Side-chain swaps in an antibody Fv against FlgN

The target was FlgN, a flagellar export chaperone from Enterocloster, and the sequence used may represent just one domain of it.

Target sequence: MRAPAELLPVLVRLADVLKRLNRAEEEKAAAASQGHHQLLDPILTEEQALILELRGLEQRRLSVLKAAGLEQATVSQLLEQEDNEGKERLSPVFEELTQAAGRLRETKESADRILNVRLRQIQHISGLSGGPHYDEYG

The site lay on two helical stretches, Ala5 to Arg20 and Thr45 to Ser63, which mix small and aliphatic side chains with charged ones. The binder was an antibody Fv. Its residues are marked VH or VL and numbered sequentially along each chain, not by an antibody convention.

Starting design: VH: EVQLQQSGAELARPGASVKLSCKASGYTFTDSIMQWVKQRPGQGLEWIGAIFIENGITRYIQNFKGKATLTADKSSSTAYMQLSSLASEDSAVYYCARSAPYEDPGLMRYWGQGTSVTVSS VL: DIVMTQSPASLSMAIGEKVTIRCITSTDVKYSLNWYQQKPGEPPKLLISEVIIRVPGVPSRFSSSGYGTDFVFTIENMLSEDVADYYCLQYGHFPLTFGGGTKLEIK

Modelled complex:
Amino acid sequence: MRAPAELLPVLVRLADVLKRLNRAEEEKAAAASQGHHQLLDPILTEEQALILELRGLEQRRLSVLKAAGLEQATVSQLLEQEDNEGKERLSPVFEELTQAAGRLRETKESADRILNVRLRQIQHISGLSGGPHYDEYG
Amino acid sequence: EVQLQQSGAELARPGASVKLSCKASGYTFTDSIMQWVKQRPGQGLEWIGAIFIENGITRYIQNFKGKATLTADKSSSTAYMQLSSLASEDSAVYYCARSAPYEDPGLMRYWGQGTSVTVSS
Amino acid sequence: DIVMTQSPASLSMAIGEKVTIRCITSTDVKYSLNWYQQKPGEPPKLLISEVIIRVPGVPSRFSSSGYGTDFVFTIENMLSEDVADYYCLQYGHFPLTFGGGTKLEIK
Repeated sequence: MRAPAELLPVLVRLADVLKRLNRAEEEKAAAASQGHHQLLDPILTEEQALILELRGLEQRRLSVLKAAGLEQATVSQLLEQEDNEGKERLSPVFEELTQAAGRLRETKESADRILNVRLRQIQHISGLSGGPHYDEYG
Repeated sequence: EVQLQQSGAELARPGASVKLSCKASGYTFTDSIMQWVKQRPGQGLEWIGAIFIENGITRYIQNFKGKATLTADKSSSTAYMQLSSLASEDSAVYYCARSAPYEDPGLMRYWGQGTSVTVSS
Repeated sequence: DIVMTQSPASLSMAIGEKVTIRCITSTDVKYSLNWYQQKPGEPPKLLISEVIIRVPGVPSRFSSSGYGTDFVFTIENMLSEDVADYYCLQYGHFPLTFGGGTKLEIK
């Protein structure tokens, strides 16, 4: 069964939010390394807002896939069911998601080390513990 | 069924403040954004700002920074907007709006009925 | 802030005709654009989200297309009940911004 039309807008939005989270983590690391600790509260506040957006979008992604009976499909399985036009639409977005999620993991580890900050709450924000990164399941 | 019940009409003098409320009912969900929209008589829709209910984080369009203050009370499922230093251009209908469960939290699917604010001397 | 250019500002159409409303954004919003309908004395009503997703219960004569910066909203076979104001909204970037609106009337 081909991916539902609703999937693409959700994936595009998810990739955007992940990229914005990466920038927030980089800003956090920069503020800490430069001794600009007064900047940390605004950055952390923005990060928390982005986490809420990410969580809501991940719930929407799962809901869209579940409604189509595709909640267990891997990225490879979804792409296999698409014609060339569908693959051209979806493949770049899945690649972007994979890169953004991977970079976020690395960025969070760097920022945590610099700030000497615990990341327990942040582990829930990535959605990566629950699997927004499709290739991890396939 | 999701419902947003807004407080009643406000009549205010220039320079005063008013606090509008928007009570959500009909279902429980987490990770929600309440948004506020202004509409002057015979005019289009103007976005004011949003509040992330879980943590109280707010966003405003520039024209409303300092004019509007958004707050929320999670225990009563009520969002508030305070408008300060009222002037004639603040006379409008003000709407609250939010998304449904399993939607992009930036969507405005459910709308309150609107609260009319009239500023007169 | 993203500037929204919605056209036309007003439109008079006969019943059965095709209605076309455009929305152009100053910055790429990808799929983060919605269409709202508002009738006098009522709050706005979401008709189409994410450019292409019709809200359940919205008739199939309503549709939308586009991506990025150029979007089109269409009503096939206008009915008298479609008389309303129509707005596009981008939500890809804070602050959210509405188009200026289109007043749709029967000729």

All structures and changes in binding described here were computed, not measured. Each trial was built on the best design so far, the parent, and compared with it.

Trial 1 swapped VH Asp31 to Tyr, and binding was predicted to deteriorate. The aspartate, in CDR-H1, had formed a salt bridge with target Arg55. The tyrosine could not supply that charge, and the Fv settled into a different pose in which the ring only grazed target Leu119 and Ile122. Losing the ion pair may have helped dislodge it. The parent was kept.

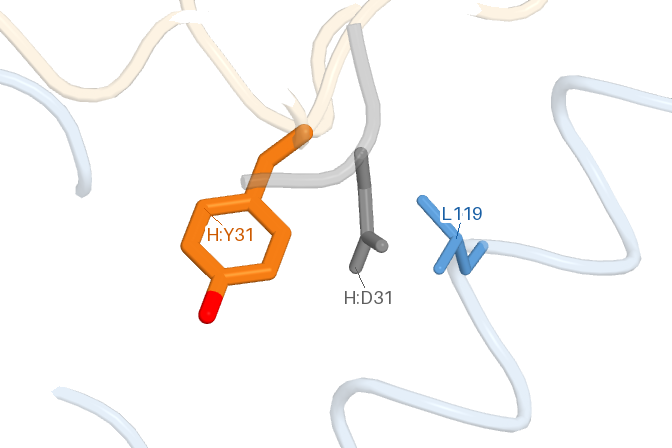
VH Asp31 to Tyr near target Leu119, with the old binder laid onto the new pose; in the close-ups, old side chains are gray, new ones orange and target residues blue. Each close-up shows one of several predicted models, with close polar atoms joined by dashes; the discussion ignores those that don't recur across predictions.

With VH Gly106 to Phe, in trial 2, the binder was predicted to grip the target far better. This CDR-H3 glycine had made no lasting contact, whereas the phenylalanine packed against target Glu53. Even a glutamate offers methylene groups for a ring to lie on, and the new side chain probably filled unused space. This design became the parent.

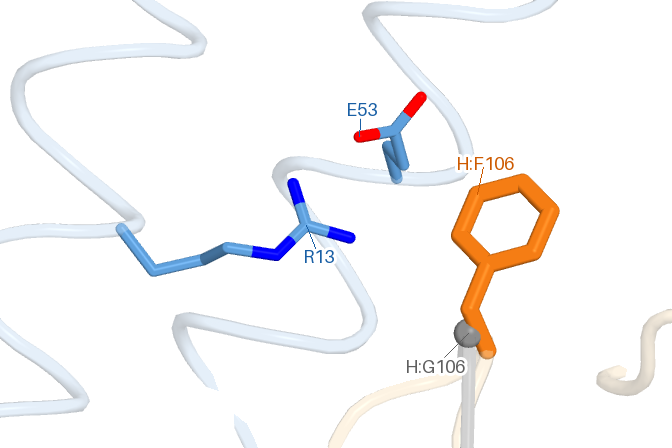
VH Gly106 to Phe, with target Arg13 and Glu53.

Trial 3 installed VL Ser32 to Pro, giving a far inferior binder in the model. The serine, in CDR-L1, had only brushed target Arg13, yet the variant could not be placed on the target with confidence. So slight a contact does not explain the loss. Proline removes a backbone NH and restricts the chain, so it may have distorted the loop. The swap was dropped.

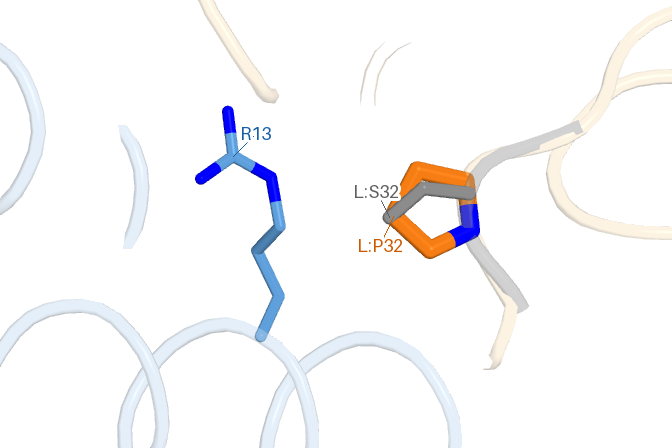
VL Ser32 to Pro beside target Arg13, with the variant laid onto the earlier design's pose.

In trial 4, the VL Ser32 to Thr variant was computed to be about equivalent to the parent. Threonine kept the hydroxyl and the same glancing contact with target Arg13. VL Tyr91 stopped packing against that arginine, apparently at little cost. The parent stayed.

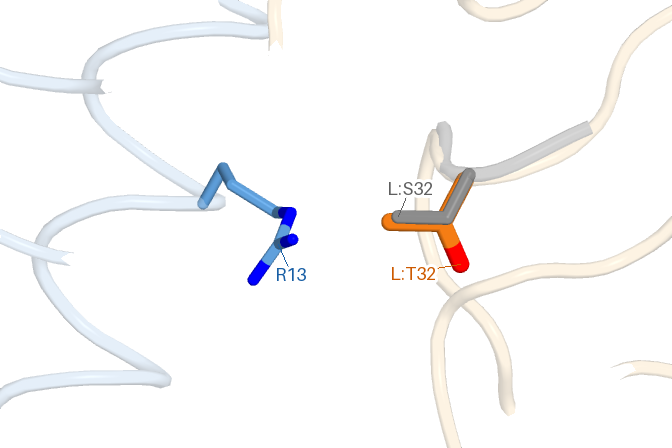
VL Ser32 to Thr, with target Arg13.

VL Ser32 to Gly, in trial 5, made for a far worse predicted binder. The light touch on target Arg13 gave way to a model with no reliable pose, and the swap was discarded. Glycine loosens a backbone where proline stiffens it, and both lack the hydroxyl of serine and threonine. I would infer that a small hydroxyl-bearing residue here supports the loop's shape.

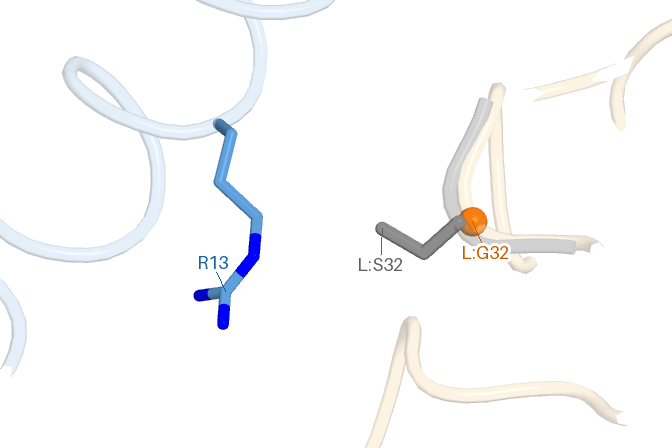
VL Ser32 to Gly beside target Arg13, with the variant laid onto the earlier design's pose.

Carrying VL Tyr31 to Glu, the design in trial 6 was expected to bind far worse than the parent. The CDR-L1 tyrosine had rested on target Leu8, Pro9 and Val12, a nonpolar patch well suited to a broad ring. With glutamate, no trustworthy pose emerged. A carboxylate would cover less of the patch and be costly to strip of water. Tyrosine was retained.

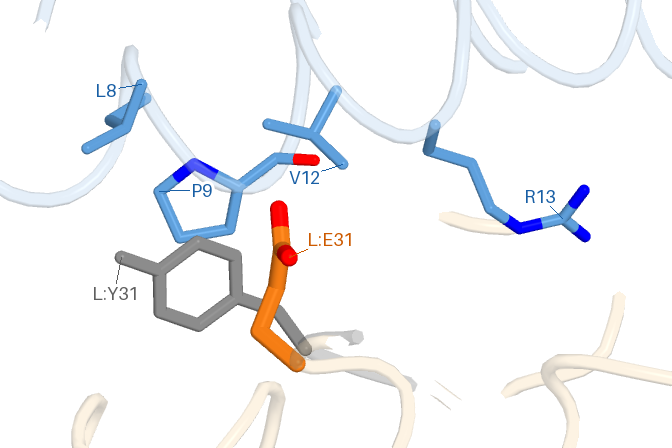
VL Tyr31 to Glu with target Leu8, Pro9, Val12 and Arg13, the variant laid onto the earlier design's pose.

Trial 7 combined VL Tyr91 to Asn, VL Gly92 to Leu and VL His93 to Ser, and predicted binding deteriorated sharply. In the parent's CDR-L3, Tyr91 had packed on target Arg13, the Gly92 backbone had hydrogen-bonded to target Arg20, and His93 had just reached the same Arg20. The variant had no dependable pose. Removing a ring or crowding the glycine position could each have hurt, but the swaps were not tested separately. None was kept.

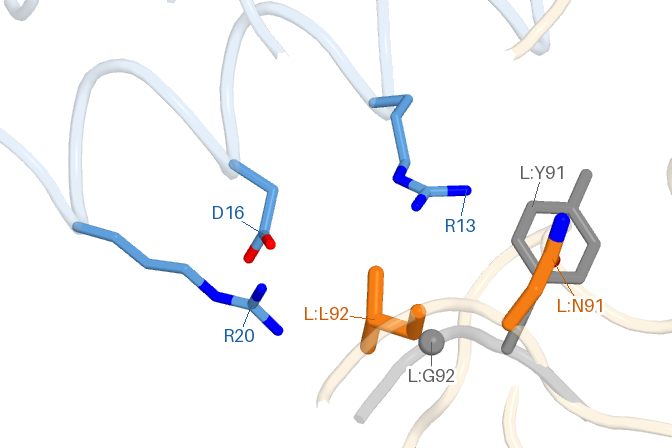
VL Gly92 to Leu and VL Tyr91 to Asn, with target Arg13, Asp16 and Arg20.

With VH Asn55 to Ser, VH Pro105 to Asp and VL Gly92 to Asn, in trial 8, the modelled grip was far weaker. VH Asn55 had only skimmed target Gln48 and Leu52, VH Pro105 had packed on target Gly56 and Leu57, and VL Gly92 had made its backbone bond to target Arg20. Again the Fv could not be placed reliably. Aspartate seems a poor match for the nonpolar surface under the proline, but this was also another loss involving VL Gly92, so no single swap can be blamed. The parent stood.

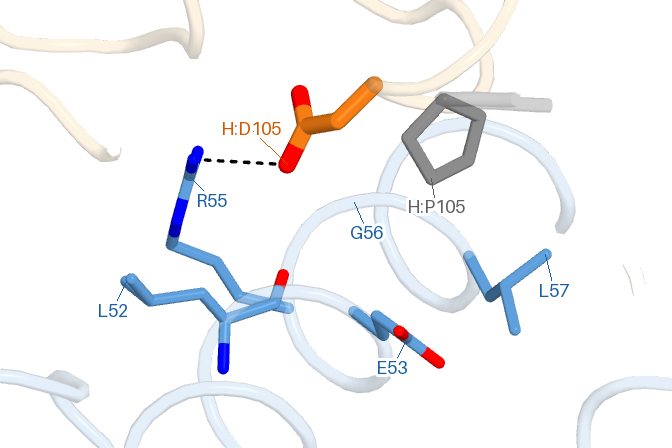
VH Pro105 to Asp, with target Leu52, Glu53, Arg55, Gly56 and Leu57.

Once VL Tyr31 to Arg was installed, in trial 9, the binder was predicted to be far inferior. The tyrosine's packing on target Leu8, Pro9 and Val12 was gone, the pose changed, and the arginine found no stable partner. Since both charges fared badly here, the likely requirement was an uncharged surface to cover the patch. Tyrosine stayed.

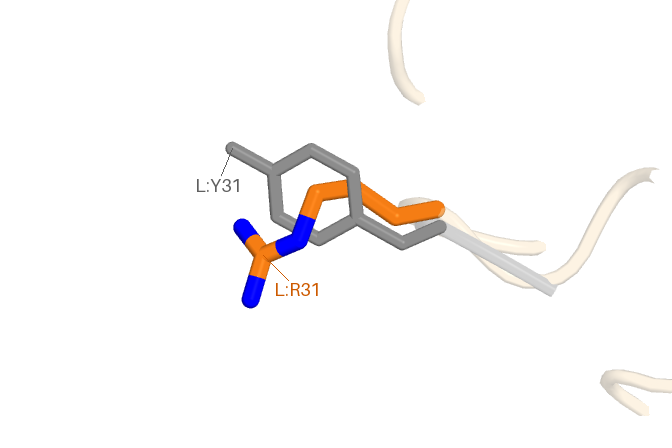
VL Tyr31 to Arg, with the old binder laid onto the new pose and no target residue near enough to draw.

In trial 10, the VH Glu103 to Asp variant behaved as an improved binder in the calculation. Both acids made only marginal contact with target Gly56 and Arg60. The difference appeared next door, where VH Tyr102 gained a backbone hydrogen bond to Arg60. Shortening the side chain by one methylene may have let CDR-H3 settle more favorably while keeping its charge. This became the parent.

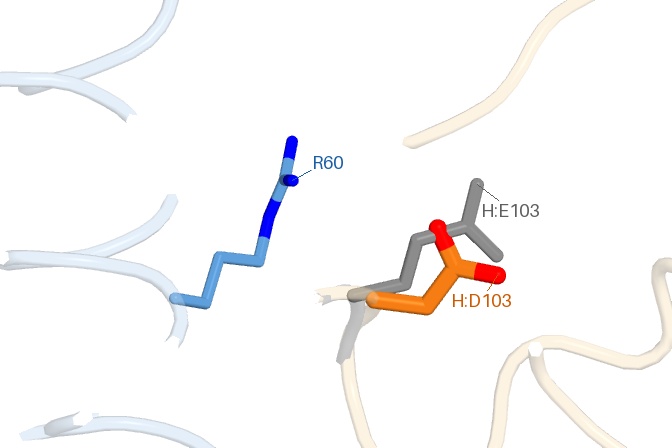
VH Glu103 to Asp, with target Arg60.

Together, VH Phe52 to Tyr, VH Tyr102 to Gly and VL Leu96 to Phe made for a better predicted binder in trial 11. In CDR-H2, VH Tyr52 kept the phenylalanine's packing on target Ala49 and Leu52, and added both packing and a hydrogen bond with target Glu53, as a ring bearing a hydroxyl can. VH Gly102 gave up the tyrosine's packing on target Gln59 and Ser63 but kept the backbone bond to target Arg60. Neither residue at VL 96 made steady contact. Elsewhere, VH Phe106 gained packing on target Arg13, while VH Asp104 lost its contact with target Leu57. The new hydrogen bond is an attractive explanation, but the gain belongs to the set, and all three swaps passed into the new parent.

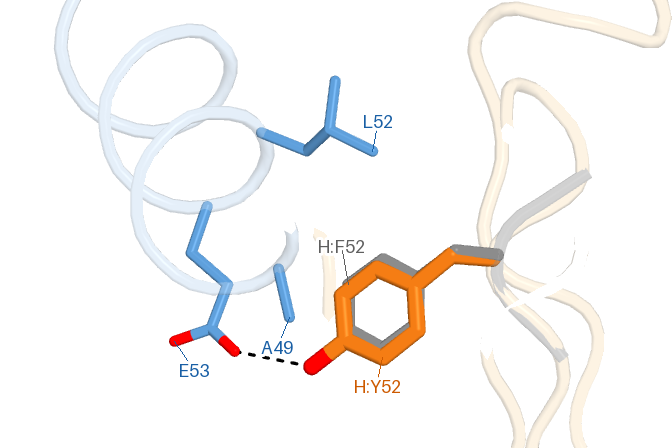
VH Phe52 to Tyr, with target Ala49, Leu52 and Glu53.

Carrying VH Asp103 to Glu, the design in trial 12 was computed to bind worse than the parent. The residue's own contacts with target Gly56 and Arg60 stayed marginal, but the backbone bond from VH Gly102 to Arg60 disappeared, although VL Tyr91 regained packing on target Arg13. This mirrored trial 10, so aspartate was preferred in two backgrounds, probably through its effect on the loop. It was retained.

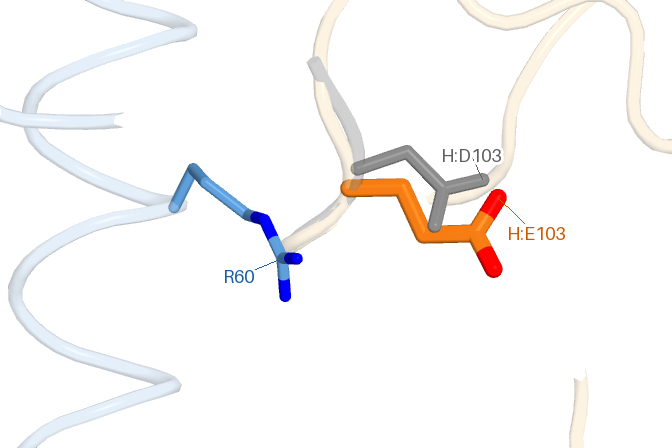
VH Asp103 to Glu, with target Arg60.

Trial 13 swapped VL Ile53 to His, and predicted binding held about steady. Both side chains packed on target Glu6 from CDR-L2, suggesting some latitude at this position. The bond from VH Gly102 to target Arg60 vanished here too, without a clear penalty, so that bond alone may not explain the preference at VH 103. The parent was unchanged.

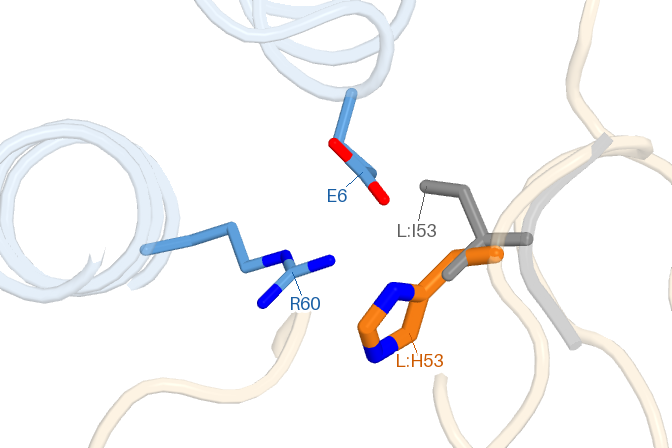
VL Ile53 to His, with target Glu6 and Arg60.

With VH Asp104 to Glu, in trial 14, the binder was expected to grip the target about as well as before. The longer acid kept the salt bridge with target Arg13 and also reached target Leu57. VL Tyr91 and Gly92 gained backbone hydrogen bonds to Arg13, while VH Phe106 lost its packing there. Contacts were apparently traded for no net benefit, and the swap was not adopted.

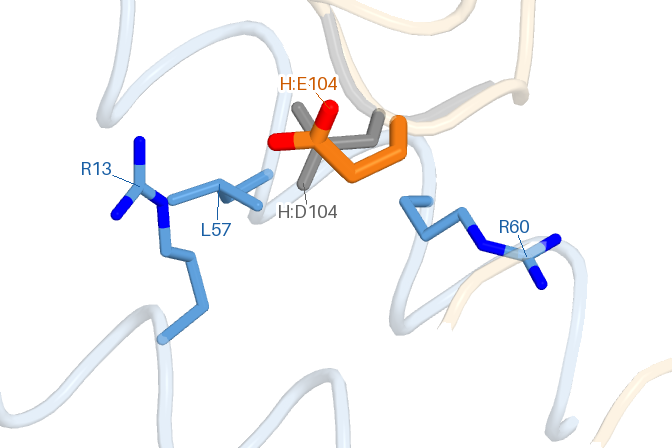
VH Asp104 to Glu, with target Arg13, Leu57 and Arg60.

The best design was therefore the one from trial 11, carrying VH Tyr52, Gly102, Asp103 and Phe106 and VL Phe96. It was predicted to bind far better than the start, with a confidently modelled interface.

Final design: VH: EVQLQQSGAELARPGASVKLSCKASGYTFTDSIMQWVKQRPGQGLEWIGAIYIENGITRYIQNFKGKATLTADKSSSTAYMQLSSLASEDSAVYYCARSAPGDDPFLMRYWGQGTSVTVSS VL: DIVMTQSPASLSMAIGEKVTIRCITSTDVKYSLNWYQQKPGEPPKLLISEVIIRVPGVPSRFSSSGYGTDFVFTIENMLSEDVADYYCLQYGHFPFTFGGGTKLEIK

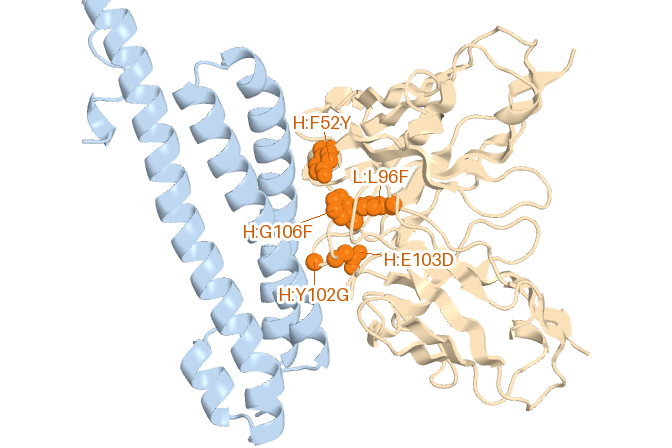
The final complex, with the target pale blue, the binder pale orange and side chains that differ from the start as orange spheres.

Against this target, the predictions favored rings on the exposed helix surfaces: VL Tyr31 over target Leu8, Pro9 and Val12, VH Phe106 against target Glu53 and Arg13, and, as part of a set, VH Tyr52 over target Ala49, Leu52 and Glu53. VH Pro105 added nonpolar packing on target Gly56 and Leu57, as did VH Ile57 and VL Ile52, neither of them varied. Charges were paired around this packing. VH 104 accepted either acid opposite target Arg13, while the untested VH Glu54, VH Arg59 and VL Glu50 met target Arg55, Glu46 and Arg60, respectively.

The predictions also favored aspartate over glutamate at VH 103 and serine or threonine at VL 32, though neither position made much contact. They argued against a charge at VL 31, proline or glycine at VL 32, and tyrosine in place of VH Asp31. Less certainly, since they were changed only in combinations, VH Pro105, VL Tyr91 and VL Gly92 looked best left alone.